Mutational analysis of a minibinder against a Tolumonas PqqD family protein

The target is a PqqD family protein from Tolumonas, possibly one domain of it. Its binding site spans several beta strands and an adjoining helical surface, and the binder is a 71-residue miniprotein. All structures here are modeled, and the effects on binding estimated from them have not been tested experimentally.

Target sequence: MFLVRNPDVPSTEMKGEHVVMDLVSGKYFSLQGTAGVIWQLLSSPHTEAELVTKLAQQYQLDEANCYHDTHPFLEQLLAKGLIVQRD

Starting binder: MSELEKKAEKMMKKIKKLYESGDSYKYAKGITVAPSQEKIYEENKDLSGKDLEEFLKKQNGKFAFLVEIED

Modelled complex:
Amino acid sequence: MFLVRNPDVPSTEMKGEHVVMDLVSGKYFSLQGTAGVIWQLLSSPHTEAELVTKLAQQYQLDEANCYHDTHPFLEQLLAKGLIVQRD
Amino acid sequence: MSELEKKAEKMMKKIKKLYESGDSYKYAKGITVAPSQEKIYEENKDLSGKDLEEFLKKQNGKFAFLVEIED
Repeated sequence: MFLVRNPDVPSTEMKGEHVVMDLVSGKYFSLQGTAGVIWQLLSSPHTEAELVTKLAQQYQLDEANCYHDTHPFLEQLLAKGLIVQRD
Repeated sequence: MSELEKKAEKMMKKIKKLYESGDSYKYAKGITVAPSQEKIYEENKDLSGKDLEEFLKKQNGKFAFLVEIED
């Protein structure tokens, strides 16, 4: 199961931050810290395991601790419609 | 299909202007944080505007913040 940005959600990079736009609600979301790195990685499809491995390496984190933070955050992005699942 | 593209262009222009003027966090309405950051956020949840922006930038390298900005 792969995760990727929702193609219907436009985004831009501003002052080193990613800003994503929900055109339906008219809301903006600014992605801070590792959220920006997750967004950048999801410009192409990734499994959650691939994301966790890359984030743990980049931030020199234990993979279990990295998963603990990453998994609920990805669920939030899915729930908000900012990213989608693909086969 | 100009209506969604027009809305996207308006939203893009607006957020770009807010960032250029330093007003981007003036309209912050909510913050979603990763579990490891919940205590730090709770201690700073009353911050707004520029103070909120500065706090979030100091969290560089820490886990995930999602800041909702509303016009």

Each trial mutates the working design, meaning the best binder so far. Residues belong to the binder unless labeled as the target's. Initially, the first helix lies against target Met21, Leu23 and Tyr28, while residues 65 to 69 form a strand paired with target residues 28 to 32.

Trial 1, p.Gly61Asp + p.Phe65Ile, is predicted to be harmless but brings no gain, so the starting design stays. Ile65 keeps the backbone hydrogen bond to target Gln32 without the ring's packing, and Asp61 finds no lasting partner.

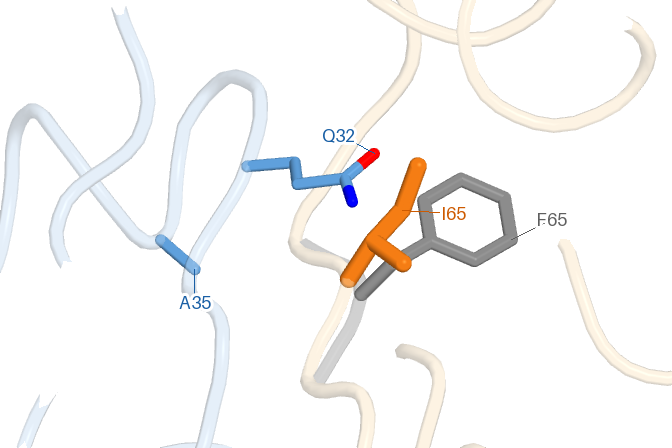
The p.Phe65Ile site beside target Gln32 and Ala35, with the old side chain gray, the new one orange and target residues blue. Dashes in these pictures mark polar contacts in a single prediction; some don't hold up in repeat predictions, and the text doesn't count them.

In trial 2, p.Tyr19Phe + p.Leu66Glu is predicted to destabilize the complex. Without its hydroxyl, residue 19 loses hydrogen bonds to target Glu17 and Ser30. Glu66 trades packing against target Leu31 and Phe73 for salt bridges to target Lys27 and Lys80, which may not repay the lost hydrophobic contact.

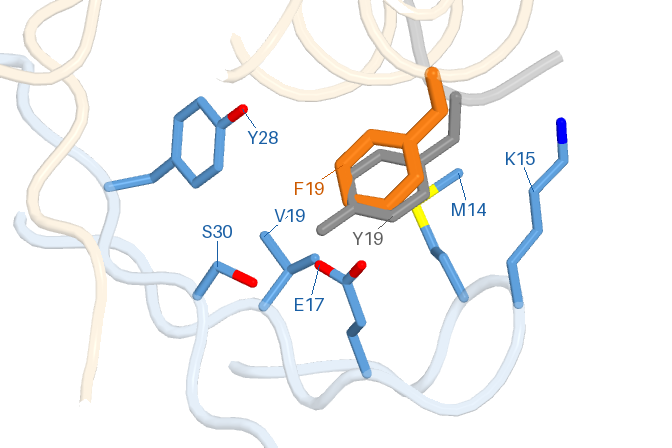
The p.Tyr19Phe site with target Met14, Glu17 and Ser30.

Trial 3 combines p.Ser24Ala + p.Lys62Arg + p.Ile69Phe + p.Asp71Asn and is predicted to stabilize the complex. Arg62 gains a backbone hydrogen bond to target Thr34, and Phe69 extends its packing from target Tyr28 to Ser30. Residues 24 and 71 make little or no contact. All four mutations enter the working design, their separate contributions unresolved.

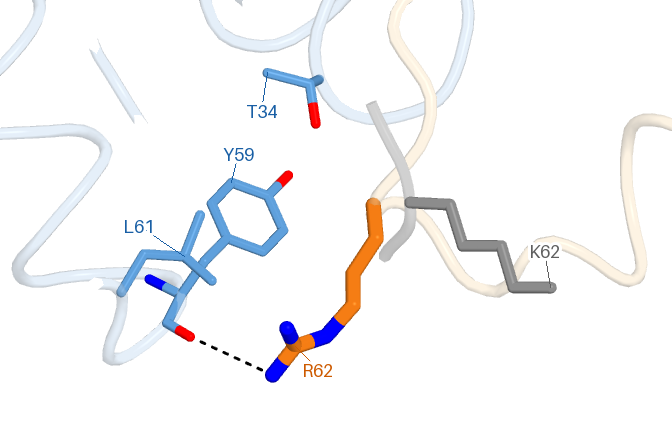
The p.Lys62Arg site with target Thr34, Tyr59 and Leu61.

Trial 4, p.Lys16Glu + p.Ala28Lys, is predicted to be harmful. Residue 16 still rests against target Met14 and residue 28 still has no stable contact, so the local contacts do not explain the result.

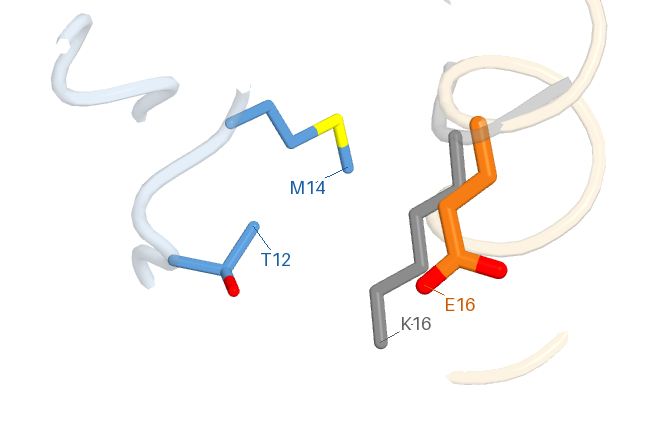
The p.Lys16Glu site with target Thr12 and Met14.

In trial 5, p.Gln37Leu + p.Arg62Ile + p.Phe63Gln + p.Ala64Glu is predicted to destabilize the complex severely. The binder cannot be placed reliably, leaving its new contacts unknown. Ala64 lies against target Phe73 in the working design, so a charge there may be costly.

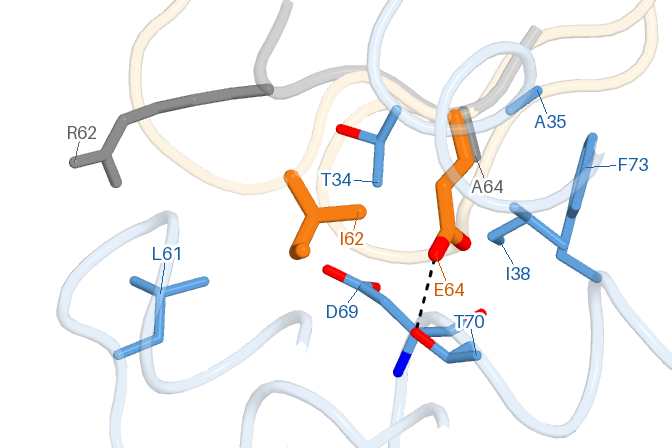
The p.Arg62Ile + p.Ala64Glu sites with target Thr34, Leu61 and Phe73.

The pair in trial 6, p.Lys16Met + p.Phe65Met, is predicted to be harmful. Met16 retains contact with target Met14, and Met65 engages target Gln32 more closely. Losses elsewhere, including Met11's contact with target Leu23, may offset this.

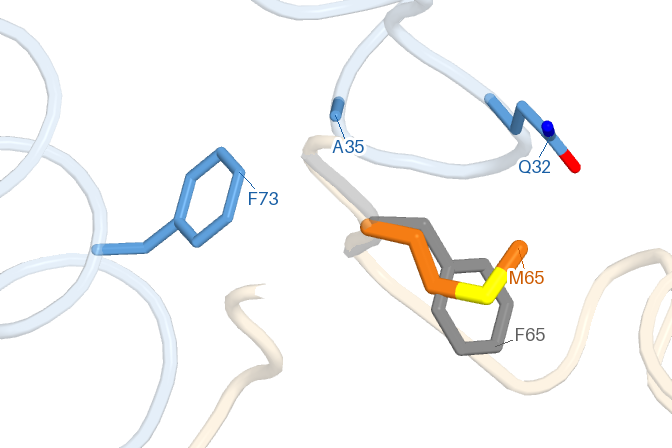
The p.Phe65Met site with target Gln32, Ala35 and Phe73.

Trial 7, p.Lys14Arg + p.Ile15Tyr, is predicted to destabilize the complex. Residue 14 stays peripheral, while Tyr15 adds target Met14 to its contacts. Nearby Tyr19 loses hydrogen bonds to target Lys15 and Glu17, suggesting that the new ring crowds it.

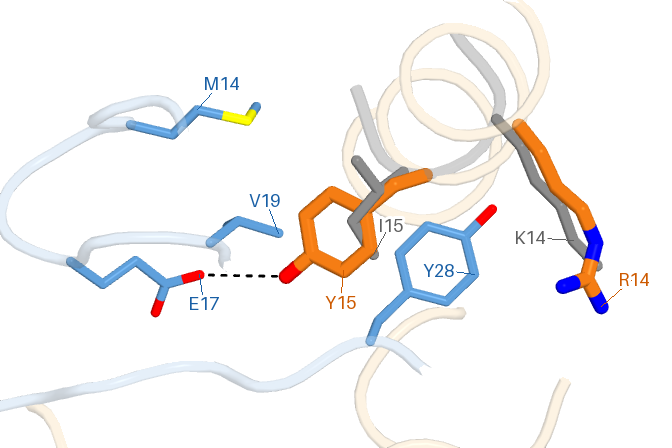
The p.Lys14Arg + p.Ile15Tyr sites with target Met14, Val19 and Tyr28.

For trial 8, p.Phe65Glu + p.Val67His, the predicted effect is very harmful. Both new residues make backbone bonds to the target, and His67 reaches target Gln32. The contacts give no clear cause, although polar side chains may suit this strand poorly.

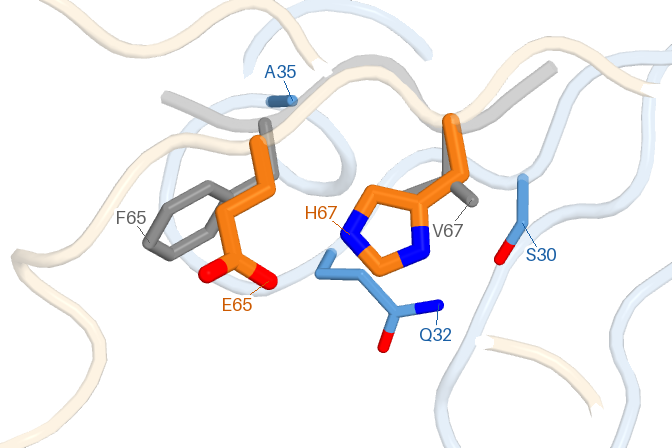
The p.Phe65Glu + p.Val67His sites with target Ser30, Gln32 and Ala35.

In trial 9, p.Ser36Lys + p.Phe69Trp is predicted to be harmful. Trp69 adds contact with target Val19, but Lys36 loses serine's hydrogen bonds to target Asp69. A short hydroxyl side chain apparently fits that aspartate better than a long, oppositely charged one.

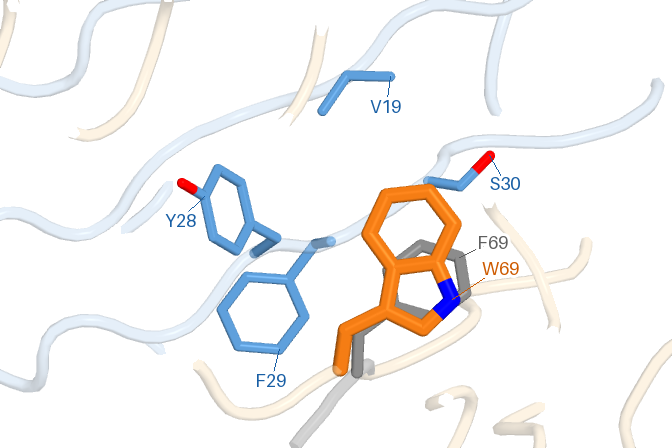
The p.Phe69Trp site with target Val19, Tyr28 and Ser30.

Trial 10, p.Glu20Asp + p.Arg62Tyr, is predicted to be helpful. Where arginine offers only a backbone bond, Tyr62 nestles among target Thr34, Tyr59, Leu61 and Asp69 and hydrogen-bonds to target Thr70. Its ring and hydroxyl probably suit this partly polar pocket, whereas residue 20 stays out of contact. Both mutations are carried forward.

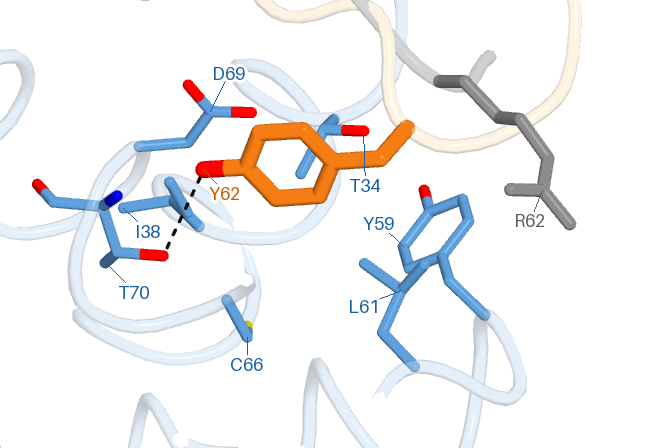
The p.Arg62Tyr site with target Thr34, Tyr59, Leu61, Asp69 and Thr70.

Trial 11 introduces p.Val33Leu + p.Tyr62Val and is predicted to destabilize the complex. Residue 33 only grazes target Phe73 in either form. Val62 still touches target Tyr59 and Leu61 but loses tyrosine's other contacts, suggesting that reach and hydrogen bonding matter here.

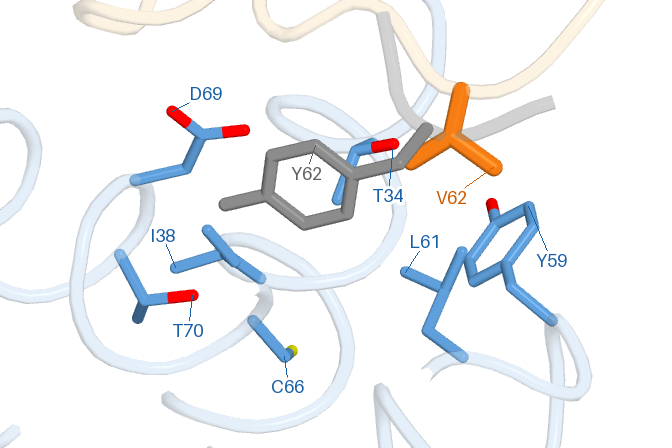
The p.Tyr62Val site with target Tyr59, Leu61 and Thr70.

In trial 12, p.Val67Tyr + p.Phe69Tyr is predicted to be very harmful. Strand pairing persists, but Tyr67 adds no contact and Tyr69 no longer lies against target Phe29 and Ser30. The added bulk or hydroxyls may be hard to accommodate.

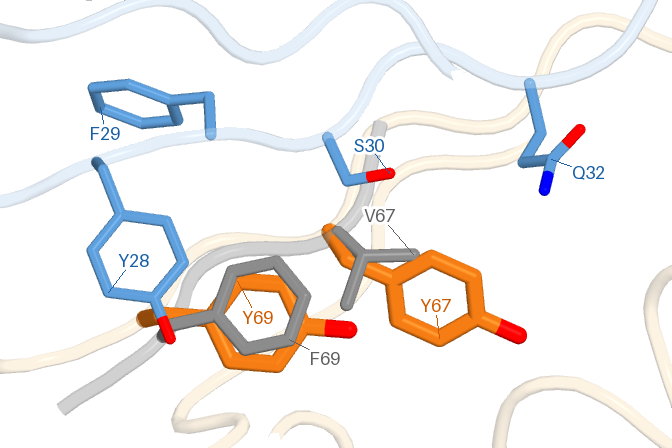
The p.Val67Tyr + p.Phe69Tyr sites with target Tyr28, Phe29 and Ser30.

Trial 13, p.Met11Leu + p.Ala64Met, is predicted to stabilize the complex. Met64 keeps alanine's contacts with target Thr34 and Phe73, gives up target Ala35 and reaches target Ile38, Asp69 and Thr70. Leu11 loses contact with target Tyr28, so better filling between the target helices is the likelier cause. Both mutations join the working design.

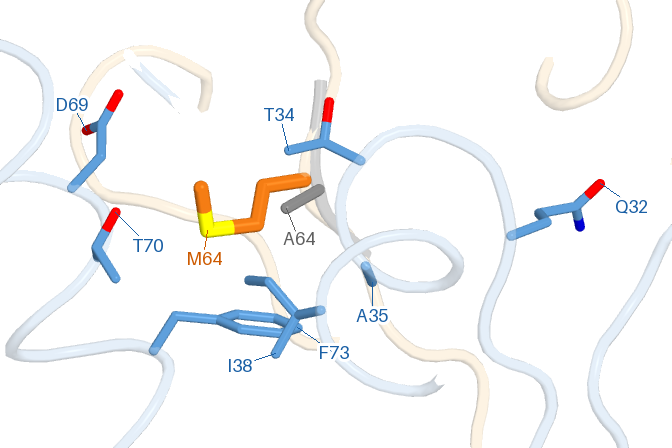
The p.Ala64Met site with target Thr34, Ile38, Thr70 and Phe73.

In trial 14, p.Lys7Glu + p.Met12Leu is predicted to destabilize the complex strongly. Glutamate cannot donate lysine's hydrogen bonds to the backbone of target Leu23 and Val24. Residue 12 also shifts from target Thr12 and Met21 to target Met14, and either change could be responsible.

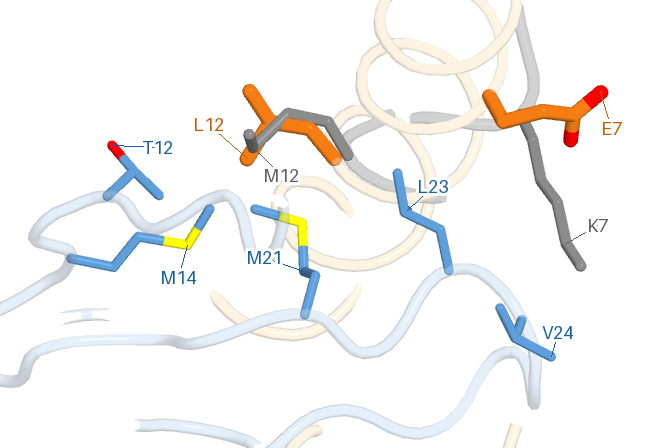
The p.Lys7Glu + p.Met12Leu sites with target Thr12, Met21, Leu23 and Val24.

Trial 15, p.Tyr25Phe + p.Phe63Val, is predicted to be very harmful. Val63 preserves the backbone bonds to target Thr34, but Phe25 loses tyrosine's hydrogen bonds to target Glu17 and Gln32. The missing hydroxyl is a plausible cause, though Lys7 also loses its hydrogen bonds.

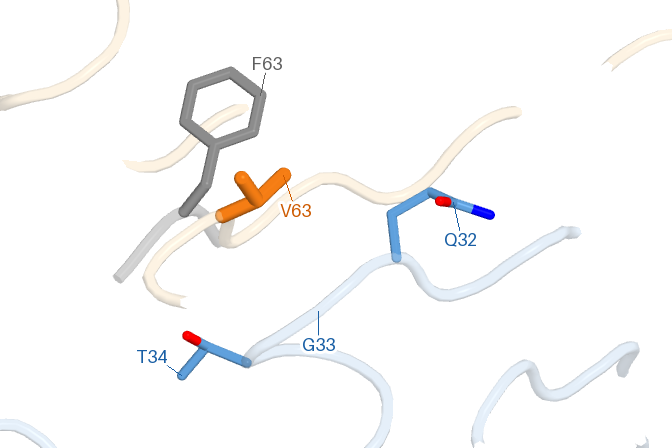
The p.Phe63Val site with target Gln32, Gly33 and Thr34.

With p.Ala34Thr + p.Phe69Ile, trial 16 is predicted to destabilize the complex greatly. Residue 34 still meets target Asp69, while Ile69 loses the ring's contacts with target Phe29 and Ser30. This agrees with trial 3 in favoring phenylalanine, although neither trial isolates it.

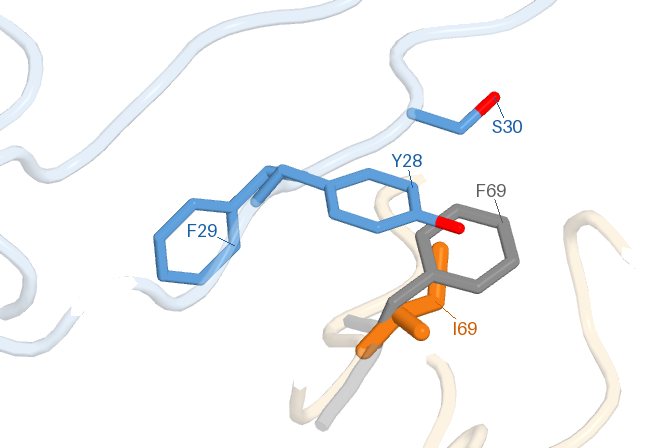
The p.Phe69Ile site with target Tyr28, Phe29 and Ser30.

Trial 17, p.Leu18Glu + p.Tyr25Lys + p.Lys29Leu + p.Phe63Leu, is predicted to be very harmful. Leu29 removes a positive charge near target Lys27, and Leu63 keeps the backbone bonds to target Thr34. However, Lys25 loses tyrosine's bonds to target Glu17 and Gln32, and Glu18 loses a marginal contact with target Tyr28. These losses may outweigh the relieved repulsion.

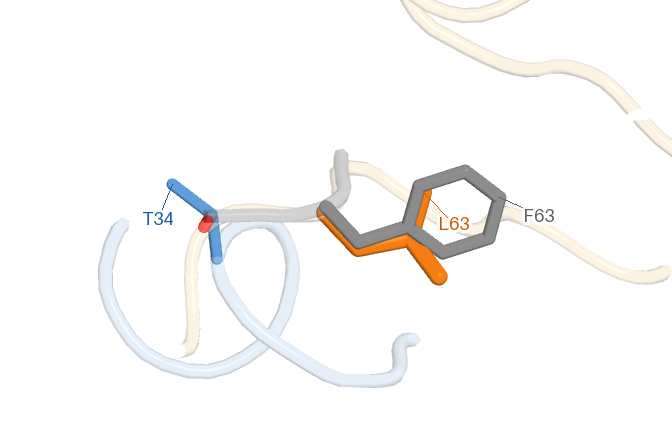
The p.Phe63Leu site with target Thr34.

The best design overall comes from trial 13 and is predicted to form a far more stable complex than the starting binder. Relative to the start, it carries p.Met11Leu + p.Glu20Asp + p.Ser24Ala + p.Lys62Tyr + p.Ala64Met + p.Ile69Phe + p.Asp71Asn.

Final binder: MSELEKKAEKLMKKIKKLYDSGDAYKYAKGITVAPSQEKIYEENKDLSGKDLEEFLKKQNGYFMFLVEFEN

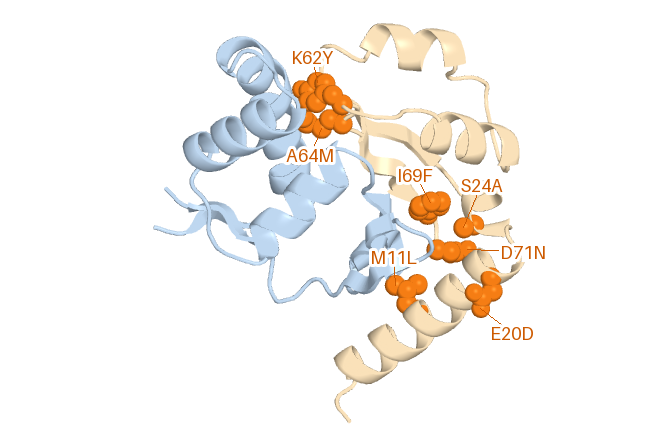
The final complex, with the target pale blue, the binder pale orange and side chains that differ from the start as orange spheres.

The predictions favor a binder that pairs a strand with target Tyr28 and Ser30 and fills the neighboring helical surface, although each positional preference is inferred from combined mutations. The preferred side chains are a hydrogen-bonding aromatic at 62 (tyrosine), a long, flexible hydrophobic one at 64 (methionine), and nonpolar Leu66, Val67 and Phe69 along the strand. Around this core, they favor well-placed hydrogen-bond donors: Tyr19 and Tyr25 for target Glu17, Ser36 for target Asp69, and Lys7 for the backbone of target Leu23 and Val24. They disfavor acidic residues at 7 and 64 to 66, larger side chains at 15 and 67, replacement of Phe69, and removal of the tyrosine hydroxyls at the interface.